# Substitutions in a minibinder for a bacterial helix-turn-helix protein

The target is a bacterial helix-turn-helix domain-containing protein.

Target sequence: MSELRADLARWGLDGRQVRERVYTAATPRERERWHALWLLDRGWTAAQVATALERDAHTVGAWLADFRRAGPASVAFEHTGGPPPPSTGSSGPR

Starting binder: SEEEEEEEFFELALAKYSPKNRRRIRRYYRSLRRRLRREPASDYEVFIYETAFLKFLRRLEEAEQ

Folding the sequences together gives this model.
Amino acid sequence: MSELRADLARWGLDGRQVRERVYTAATPRERERWHALWLLDRGWTAAQVATALERDAHTVGAWLADFRRAGPASVAFEHTGGPPPPSTGSSGPR
Amino acid sequence: SEEEEEEEFFELALAKYSPKNRRRIRRYYRSLRRRLRREPASDYEVFIYETAFLKFLRRLEEAEQ
Repeated sequence: MSELRADLARWGLDGRQVRERVYTAATPRERERWHALWLLDRGWTAAQVATALERDAHTVGAWLADFRRAGPASVAFEHTGGPPPPSTGSSGPR
Repeated sequence: SEEEEEEEFFELALAKYSPKNRRRIRRYYRSLRRRLRREPASDYEVFIYETAFLKFLRRLEEAEQ
């Protein structure tokens, strides 16, 4: 919890701004990821968030890890729902 | 004036819905906000209520497709 709060602050975001991103997200996939981060920031466990959003706890954990690695860009792009290729480049096969 | 800013923000977020659905969403949202003002809810309960509202919005969007 405190790690996510610190990560959000590093990107200039607080809980209010995360909520605003939920309601203004361009796609349902972006909305859902911002929604998960919003609940996690409020102290919900990944299991609680997964239950509320009708997802796996593993999936919620992956969204959190993506955000911690790449910040807000991870929400707008790159989530495919499957494992990434083993290569490090973004130019791998689609 | 967080309430006033909230209402203005909310009206902007509604712009993408049909007039019929905007009316349904406003009714739901006003009832939710009124309840939260009159009956104190824990932080956890507030987020459950808003999560239910966001799921309602998603279903309306799917029905318009």

Every structure and every effect on binding described here is a computed prediction, not a measurement.

## Round 1

Q: What happens when the starting binder changes Glu2 to Asp, Leu54 to Phe and Arg58 to Ser?

A: Predicted binding is stronger, and this design becomes the incumbent, the best so far. In helix 3, Phe54 keeps leucine's contacts with target Val22, Tyr23 and His35 and also reaches Arg31. Arg58 only grazes the target, whereas Ser58 rests against target Pro28 and hydrogen-bonds to Arg31. Asp2, in helix 1, brushes target Arg19. A broader ring and less positive charge near Arg31 may both help, but their effects cannot be separated.

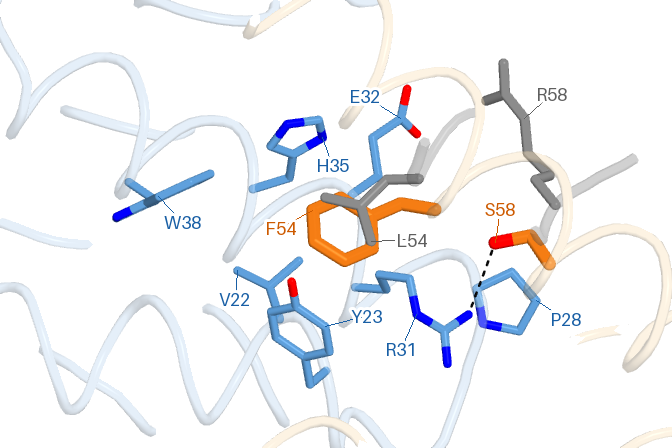
Leu54 to Phe and Arg58 to Ser near target Tyr23, Pro28, Arg31 and His35, with old side chains gray, new ones orange and target residues blue. Here and below, any dashes link polar atoms that lie close in one sampled model; the text counts only contacts that most of the models share.

## Round 2

Q: How does the binder fare with Phe47 to Ile in helix 3?

A: The substitution is predicted to be tolerated, with no real change, so the incumbent stays. Like phenylalanine, isoleucine lies against target Leu39 and Trp44, and it adds contact with Arg42. This patch apparently does not require an aromatic partner.

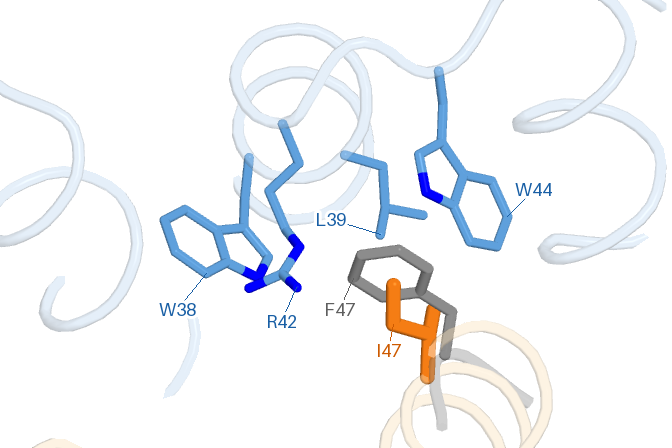
Phe47 to Ile beside target Trp38, Leu39, Arg42 and Trp44.

## Round 3

Q: What follows from Asp2 to Asn, Glu6 to Tyr, Phe47 to Lys and Phe54 to Leu?

A: This is a poorer predicted binder. Tyr6 loses glutamate's salt bridge to target Arg19, and Lys47 brings a positive charge close to target Arg42. Leu54 touches the same target residues as phenylalanine, though binder Leu57 loses its contact with target Arg31. Less suitable charges are one plausible cause.

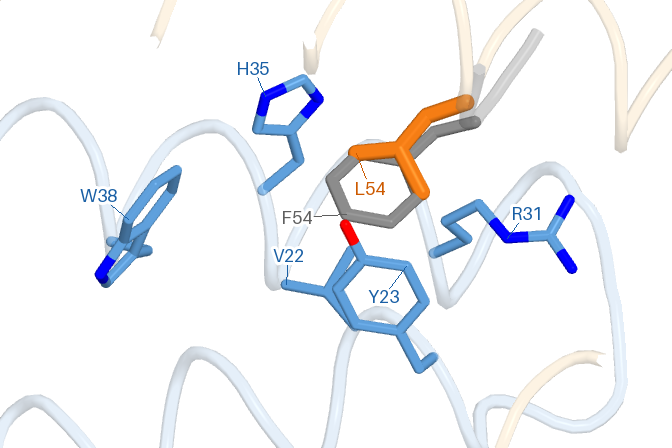
Phe54 to Leu among target Val22, Tyr23, Arg31 and His35.

## Round 4

Q: What is the effect of Phe9 to Glu, Glu50 to Pro, Glu61 to Gln and Glu62 to Asn?

A: Predicted binding is far weaker, with no reliable bound arrangement. In the incumbent, Phe9 covers target Arg16, Arg19, Glu20 and Tyr23, while Glu50 and Glu61 pair with target Arg19 and Arg31, respectively. The variant removes that ring and both charges, and proline may also distort helix 3.

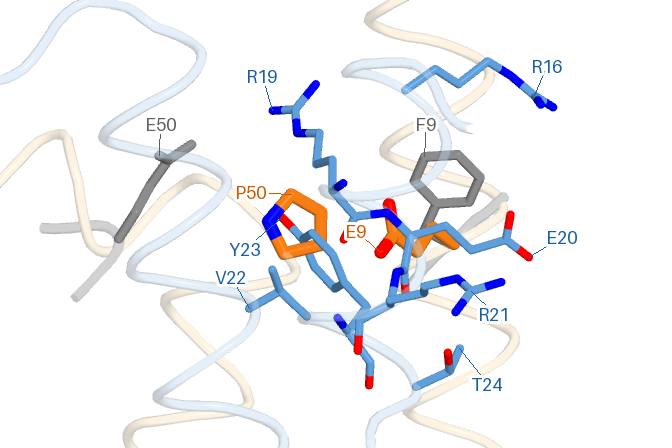
Phe9 to Glu and Glu50 to Pro, overlaid on the incumbent's pose, near target Arg16, Arg19, Glu20 and Tyr23.

## Round 5

Q: What does Glu8 to Arg, a charge reversal in helix 1, do?

A: The predicted effect is neutral, and the incumbent is kept. Glu8 forms a salt bridge with target Arg16, whereas Arg8 only skims target Glu20. The original bridge therefore seems dispensable.

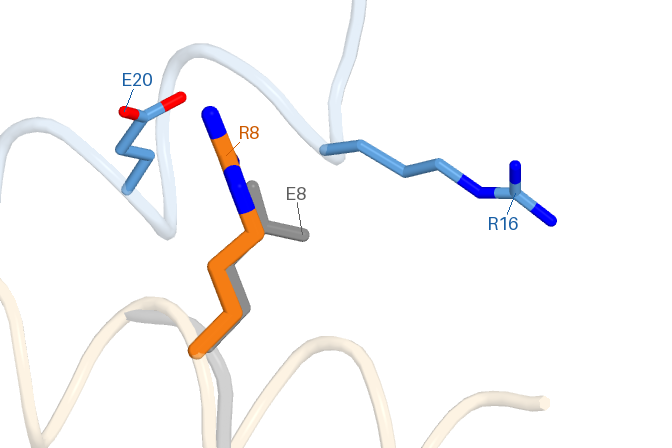
Glu8 to Arg with target Arg16 and Glu20.

## Round 6

Q: How do Glu6 to Lys, Phe10 to Ile, Leu12 to Phe and Tyr44 to Phe affect the design?

A: They are predicted to be severely damaging, and the binder cannot be placed with confidence. Lysine reverses a charge that pairs with target Arg19. Binder Phe10 and Leu12 hardly meet the target, so replacing them might instead disturb the binder's own packing. Phe44 retains the ring that Tyr44 sets against target Trp44.

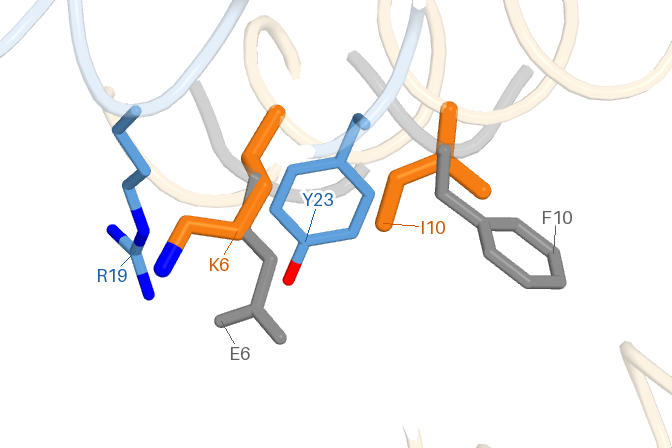
Glu6 to Lys and Phe10 to Ile, overlaid on the incumbent's pose, near target Arg19 and Tyr23.

## Round 7

Q: What comes of Glu6 to Pro, Phe10 to Tyr, Thr51 to His and Phe54 to Trp?

A: The result is a much poorer predicted binder whose position is uncertain. The incumbent's Thr51 and Phe54 both touch target His35, so enlarging them together could crowd that spot. Pro6 removes an acidic partner for target Arg19 and may disrupt helix 1.

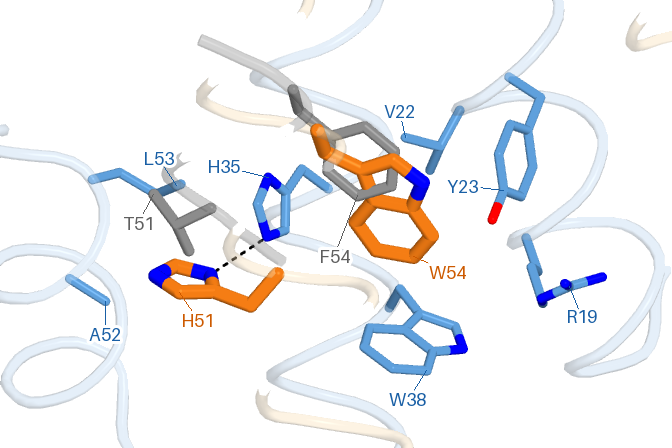
Phe54 to Trp and Thr51 to His near target Val22, Tyr23, His35 and Trp38.

## Round 8

Q: What if helix 1 takes Glu6 to Gln, Glu8 to Arg, Phe9 to Leu and Ala13 to Ser?

A: Predicted binding is much stronger, and all four substitutions enter the incumbent. Arg8 now forms a salt bridge with target Glu20. Leu9 keeps contact with target Arg19, Glu20 and Tyr23 but leaves Arg16, and Ser13 sits against Tyr23 as alanine does. Gln6 gives up the bridge to target Arg19, which binder Asp2 takes over.

Binder Lys16 also gains a hydrogen bond to the backbone of target Ala26, and binder Glu50 settles against target Tyr23. Since Arg8 alone is neutral in round 5, the gain probably depends on the other substitutions or on the combination.

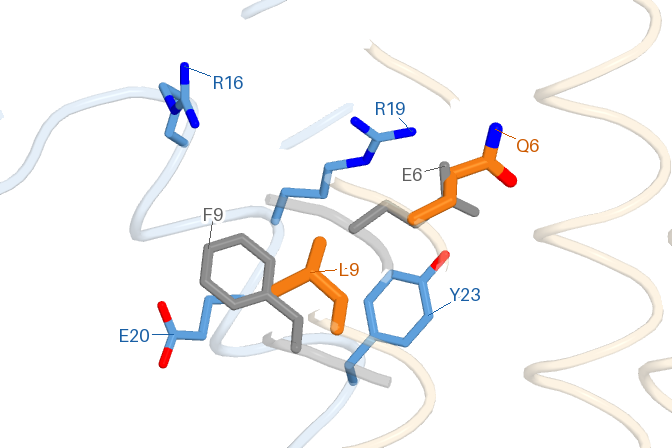
Phe9 to Leu and Glu6 to Gln beside target Arg16, Arg19, Glu20 and Tyr23.

## Round 9

Q: How does the incumbent respond to Lys16 to Met, Phe54 to Leu and Leu57 to Glu?

A: The predicted effect is strongly negative, and no dependable complex emerges. Methionine's side chain cannot make the hydrogen bonds that the loop residue Lys16 offers the target backbone at Ala25 and Ala26. Binder Phe54 and Leu57 both lean on target Arg31, so nonpolar packing there may suffer too.

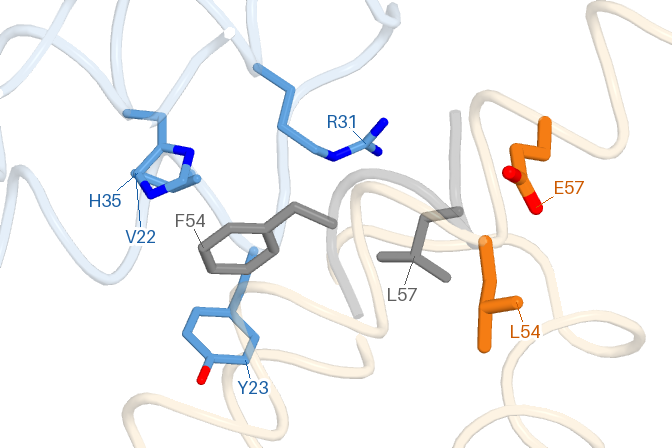
Phe54 to Leu and Leu57 to Glu, overlaid on the incumbent's pose, near target Val22, Tyr23, Arg31 and His35.

## Round 10

Q: What results from Lys16 to Arg, Phe47 to Ile and Phe54 to Met?

A: Predicted binding is weaker. The new arginine keeps the hydrogen bond to target Ala25 but merely rests against Ala26. Met54 meets the same target residues as phenylalanine, with a flexible chain replacing a rigid ring. Ile47 still touches target Leu39 and Trp44 and is tolerated in round 2, making the other two substitutions likelier causes.

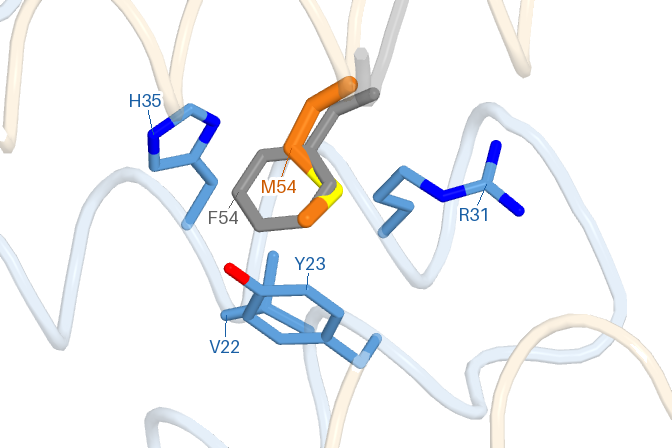
Phe54 to Met among target Val22, Tyr23, Arg31 and His35.

## Round 11

Q: Where do Glu50 to Lys, Phe54 to Ile and Glu62 to Gln leave the design?

A: It is a far poorer predicted binder. Glu50 bridges to target Arg19 and hydrogen-bonds to target Tyr23; Lys50 loses both links and probably repels the arginine. Ile54 also loses contact with Tyr23. Glu62 only grazes target Pro28, so its replacement probably matters less.

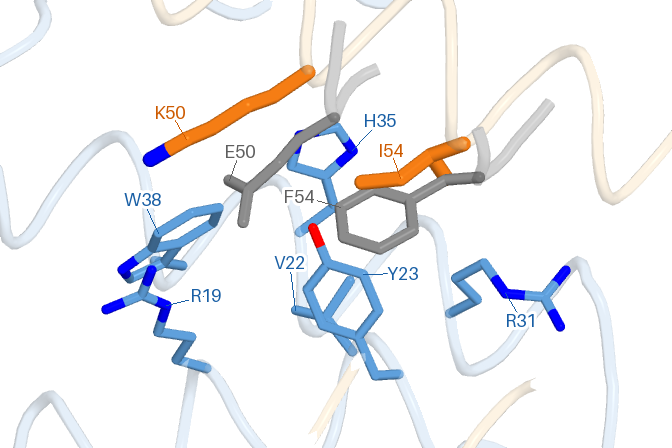
Phe54 to Ile and Glu50 to Lys near target Arg19, Tyr23, His35 and Trp38.

## Round 12

Q: What is the outcome of Asp2 to Gln, Lys16 to Val and Lys55 to Trp?

A: The set is predicted to be highly damaging, leaving the binding geometry unresolved. It removes the charges that pair binder Asp2 with target Arg19 and binder Lys55 with target Glu54, along with the amine of Lys16. Any of these losses could contribute.

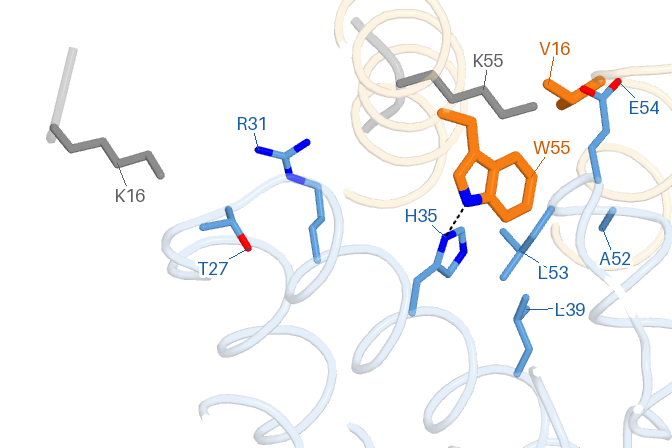
Lys55 to Trp and Lys16 to Val with target Thr27, Arg31, Ala52 and Glu54.

## Round 13

Q: How do Glu5 to Arg, Arg8 to Met and Glu50 to Asp play out?

A: Predicted binding is much weaker, without a trustworthy placement. In the incumbent, these residues form salt bridges with target Arg16, Glu20 and Arg19, respectively. Reversing one charge, removing another and shortening the reach of the third plausibly spoils the match to this charged stretch.

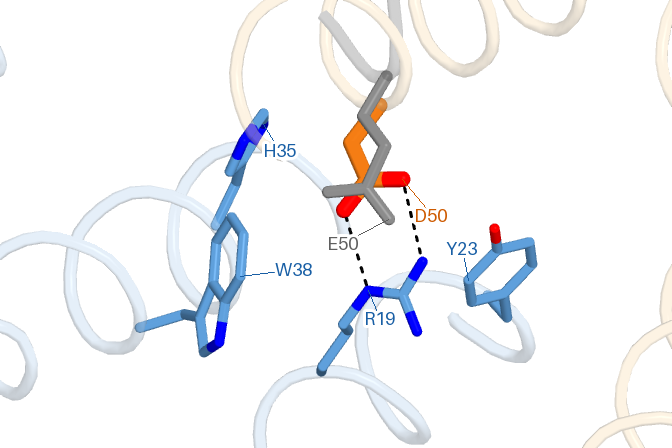
Glu50 to Asp near target Arg19, Tyr23, His35 and Trp38.

## Round 14

Q: What if helix 3 carries Asp43 to Gln, Glu50 to Trp and Leu57 to Trp?

A: The predicted effect is sharply negative. Trp50 lies against target Arg19 and Trp38 but loses glutamate's salt bridge and hydrogen bond. The bridges from binder Asp2 and Arg8 vanish too. Trp57 touches target Tyr23 as well as Arg31, and position 43 remains marginal to target Arg42. Added bulk seems a poor exchange for these polar links.

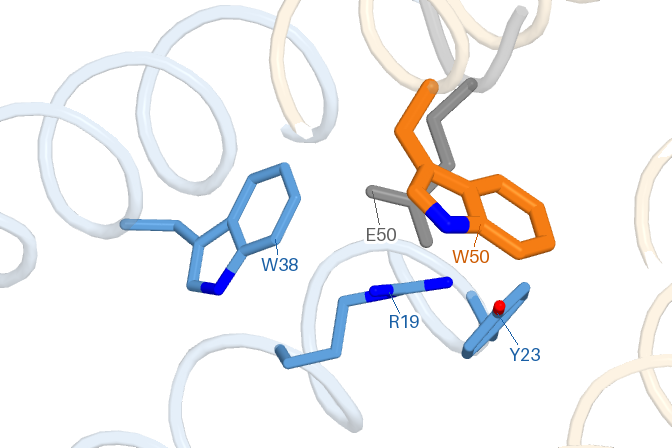
Glu50 to Trp beside target Arg19, Tyr23 and Trp38.

## Round 15

Q: What does Glu45 to Asn, in helix 3, do?

A: It is predicted to be advantageous and joins the incumbent. Neither side chain makes lasting contact with the target. Elsewhere, binder Thr51 gains a hydrogen bond to target His35, and binder Phe47 leaves target Ala52. That hydrogen bond also appears in rounds 2, 3 and 10 without an overall gain, so the contacts do not clearly explain the result.

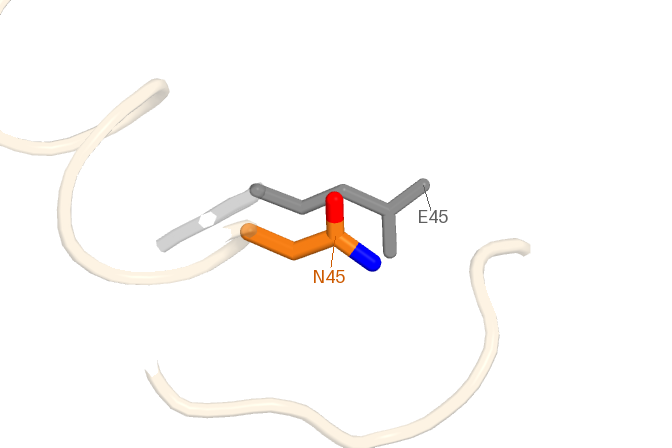
Glu45 to Asn, with no target residue near enough to show.

## Round 16

Q: What happens with Glu5 to Asp, Val46 to Phe and Lys55 to Glu?

A: Predicted binding is far weaker. Lys55 hydrogen-bonds to the backbone of target Ala52 and pairs with target Glu54; Glu55 loses both links and sets acid beside acid, a likely penalty. Asp5 gains a bridge to target Arg16, but binder Asp2 and Arg8 lose their bridges. Position 46 only brushes target Arg19 either way.

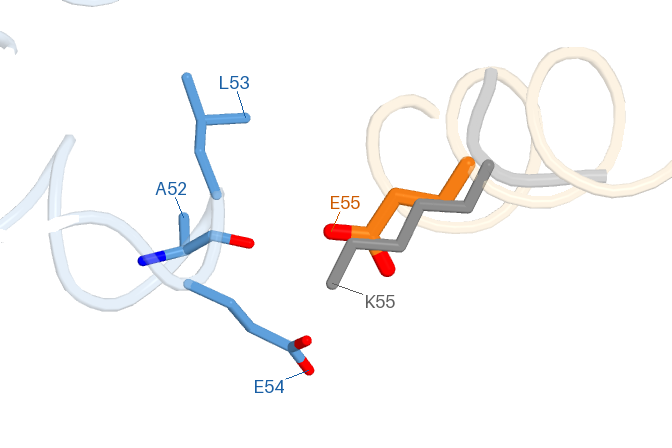
Lys55 to Glu beside target Ala52, Leu53 and Glu54.

## Round 17

Q: How does the design fare with Leu57 to Ala in helix 3?

A: This single substitution is predicted to be very damaging. Leucine presses against target Arg31, which alanine scarcely reaches. Hydrogen bonds from binder Lys16 to target Ala26 and from binder Tyr17 to Arg31 disappear, as does the bridge from binder Asp43 to target Arg42. New packing elsewhere does not compensate, suggesting that leucine's bulk supports the surrounding interface.

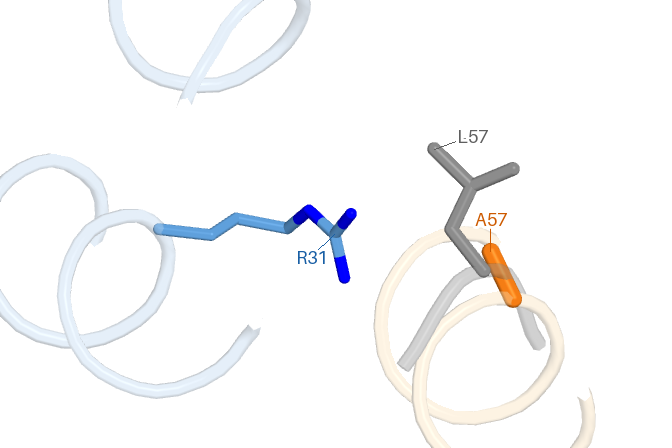
Leu57 to Ala beside target Arg31.

## Round 18

Q: What follows from Lys16 to Ile, Glu50 to Asp and Glu61 to Asp?

A: The variant is a much poorer predicted binder. Ile16 touches target Thr24 but loses the hydrogen bonds to the target backbone at Ala25 and Ala26. The aspartates keep the bridges to target Arg19 and Arg31. This points toward the loss of Lys16, although the shorter acids may carry a cost of their own.

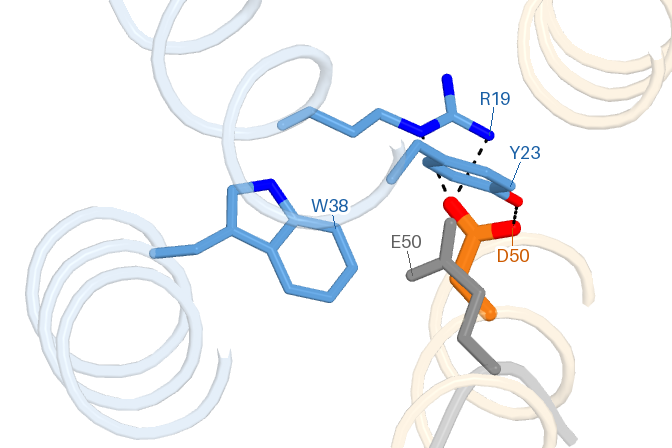
Glu50 to Asp with target Arg19, Tyr23 and Trp38.

## Round 19

Q: What is the effect of Leu9 to Gly, Asp43 to Asn and Glu50 to Asp?

A: The predicted effect is strongly negative. Glycine gives up leucine's packing against target Arg19, Glu20 and Tyr23 and may loosen helix 1. Asn43 loses the bridge to target Arg42. Asp50 keeps its polar links, yet every variant containing it fares badly, so it may contribute.

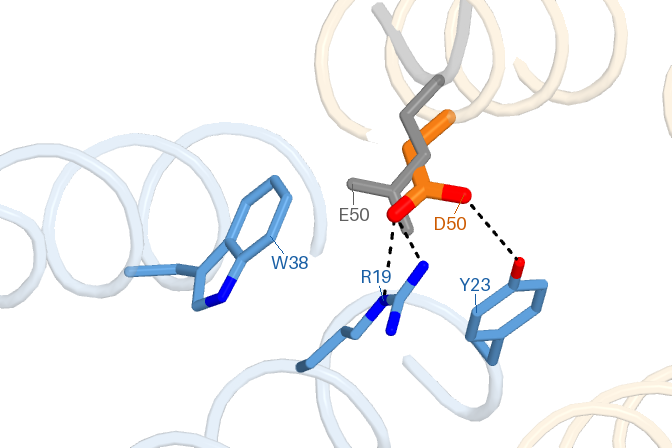
Glu50 to Asp near target Arg19, Tyr23 and Trp38.

## What this target wants from a binder

The overall best design comes from round 15 and is a far better predicted binder than the start, with a confidently modelled interface. It carries Glu2 to Asp, Glu6 to Gln, Glu8 to Arg, Phe9 to Leu, Ala13 to Ser, Glu45 to Asn, Leu54 to Phe and Arg58 to Ser.

Final binder: SDEEEQERLFELSLAKYSPKNRRRIRRYYRSLRRRLRREPASDYNVFIYETAFFKFLSRLEEAEQ

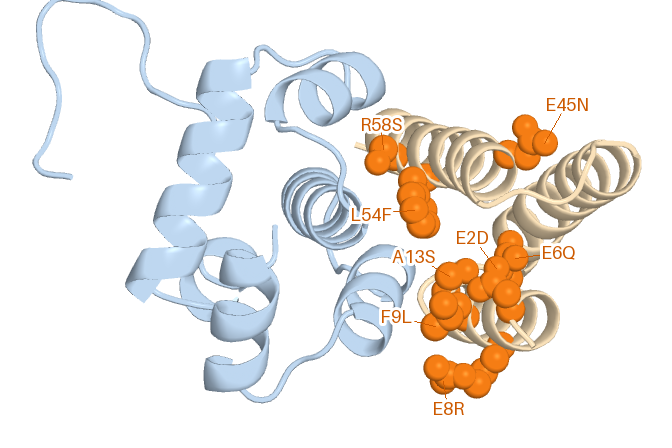
The final complex, with the target pale blue, the binder pale orange and side chains that differ from the start as orange spheres.

The predictions favor nonpolar packing around target Tyr23 and Arg31, supplied by binder Leu9, Phe53, Phe54 and Leu57. The evidence is most direct for Leu57, which is tested alone. Binder position 47 accepts either phenylalanine or isoleucine against target Leu39 and Trp44.

Around this core, they favor complementary charges: binder Asp2 and Glu50 for target Arg19, Asp43 for target Arg42, Glu61 for target Arg31, Arg8 for target Glu20 and Lys55 for target Glu54. Binder Lys16 hydrogen-bonds to the target backbone, Thr51 to target His35, and Tyr17 and Ser58 to target Arg31. Away from the interface, binder Asn45 is favored over glutamate.

The predictions argue against trimming Leu57 to alanine. Less certainly, because the substitutions come in groups, they disfavor replacing binder Lys16, Glu50 or Phe54, putting like charges beside target Arg19 or Glu54, and introducing proline or glycine into the contacting helices.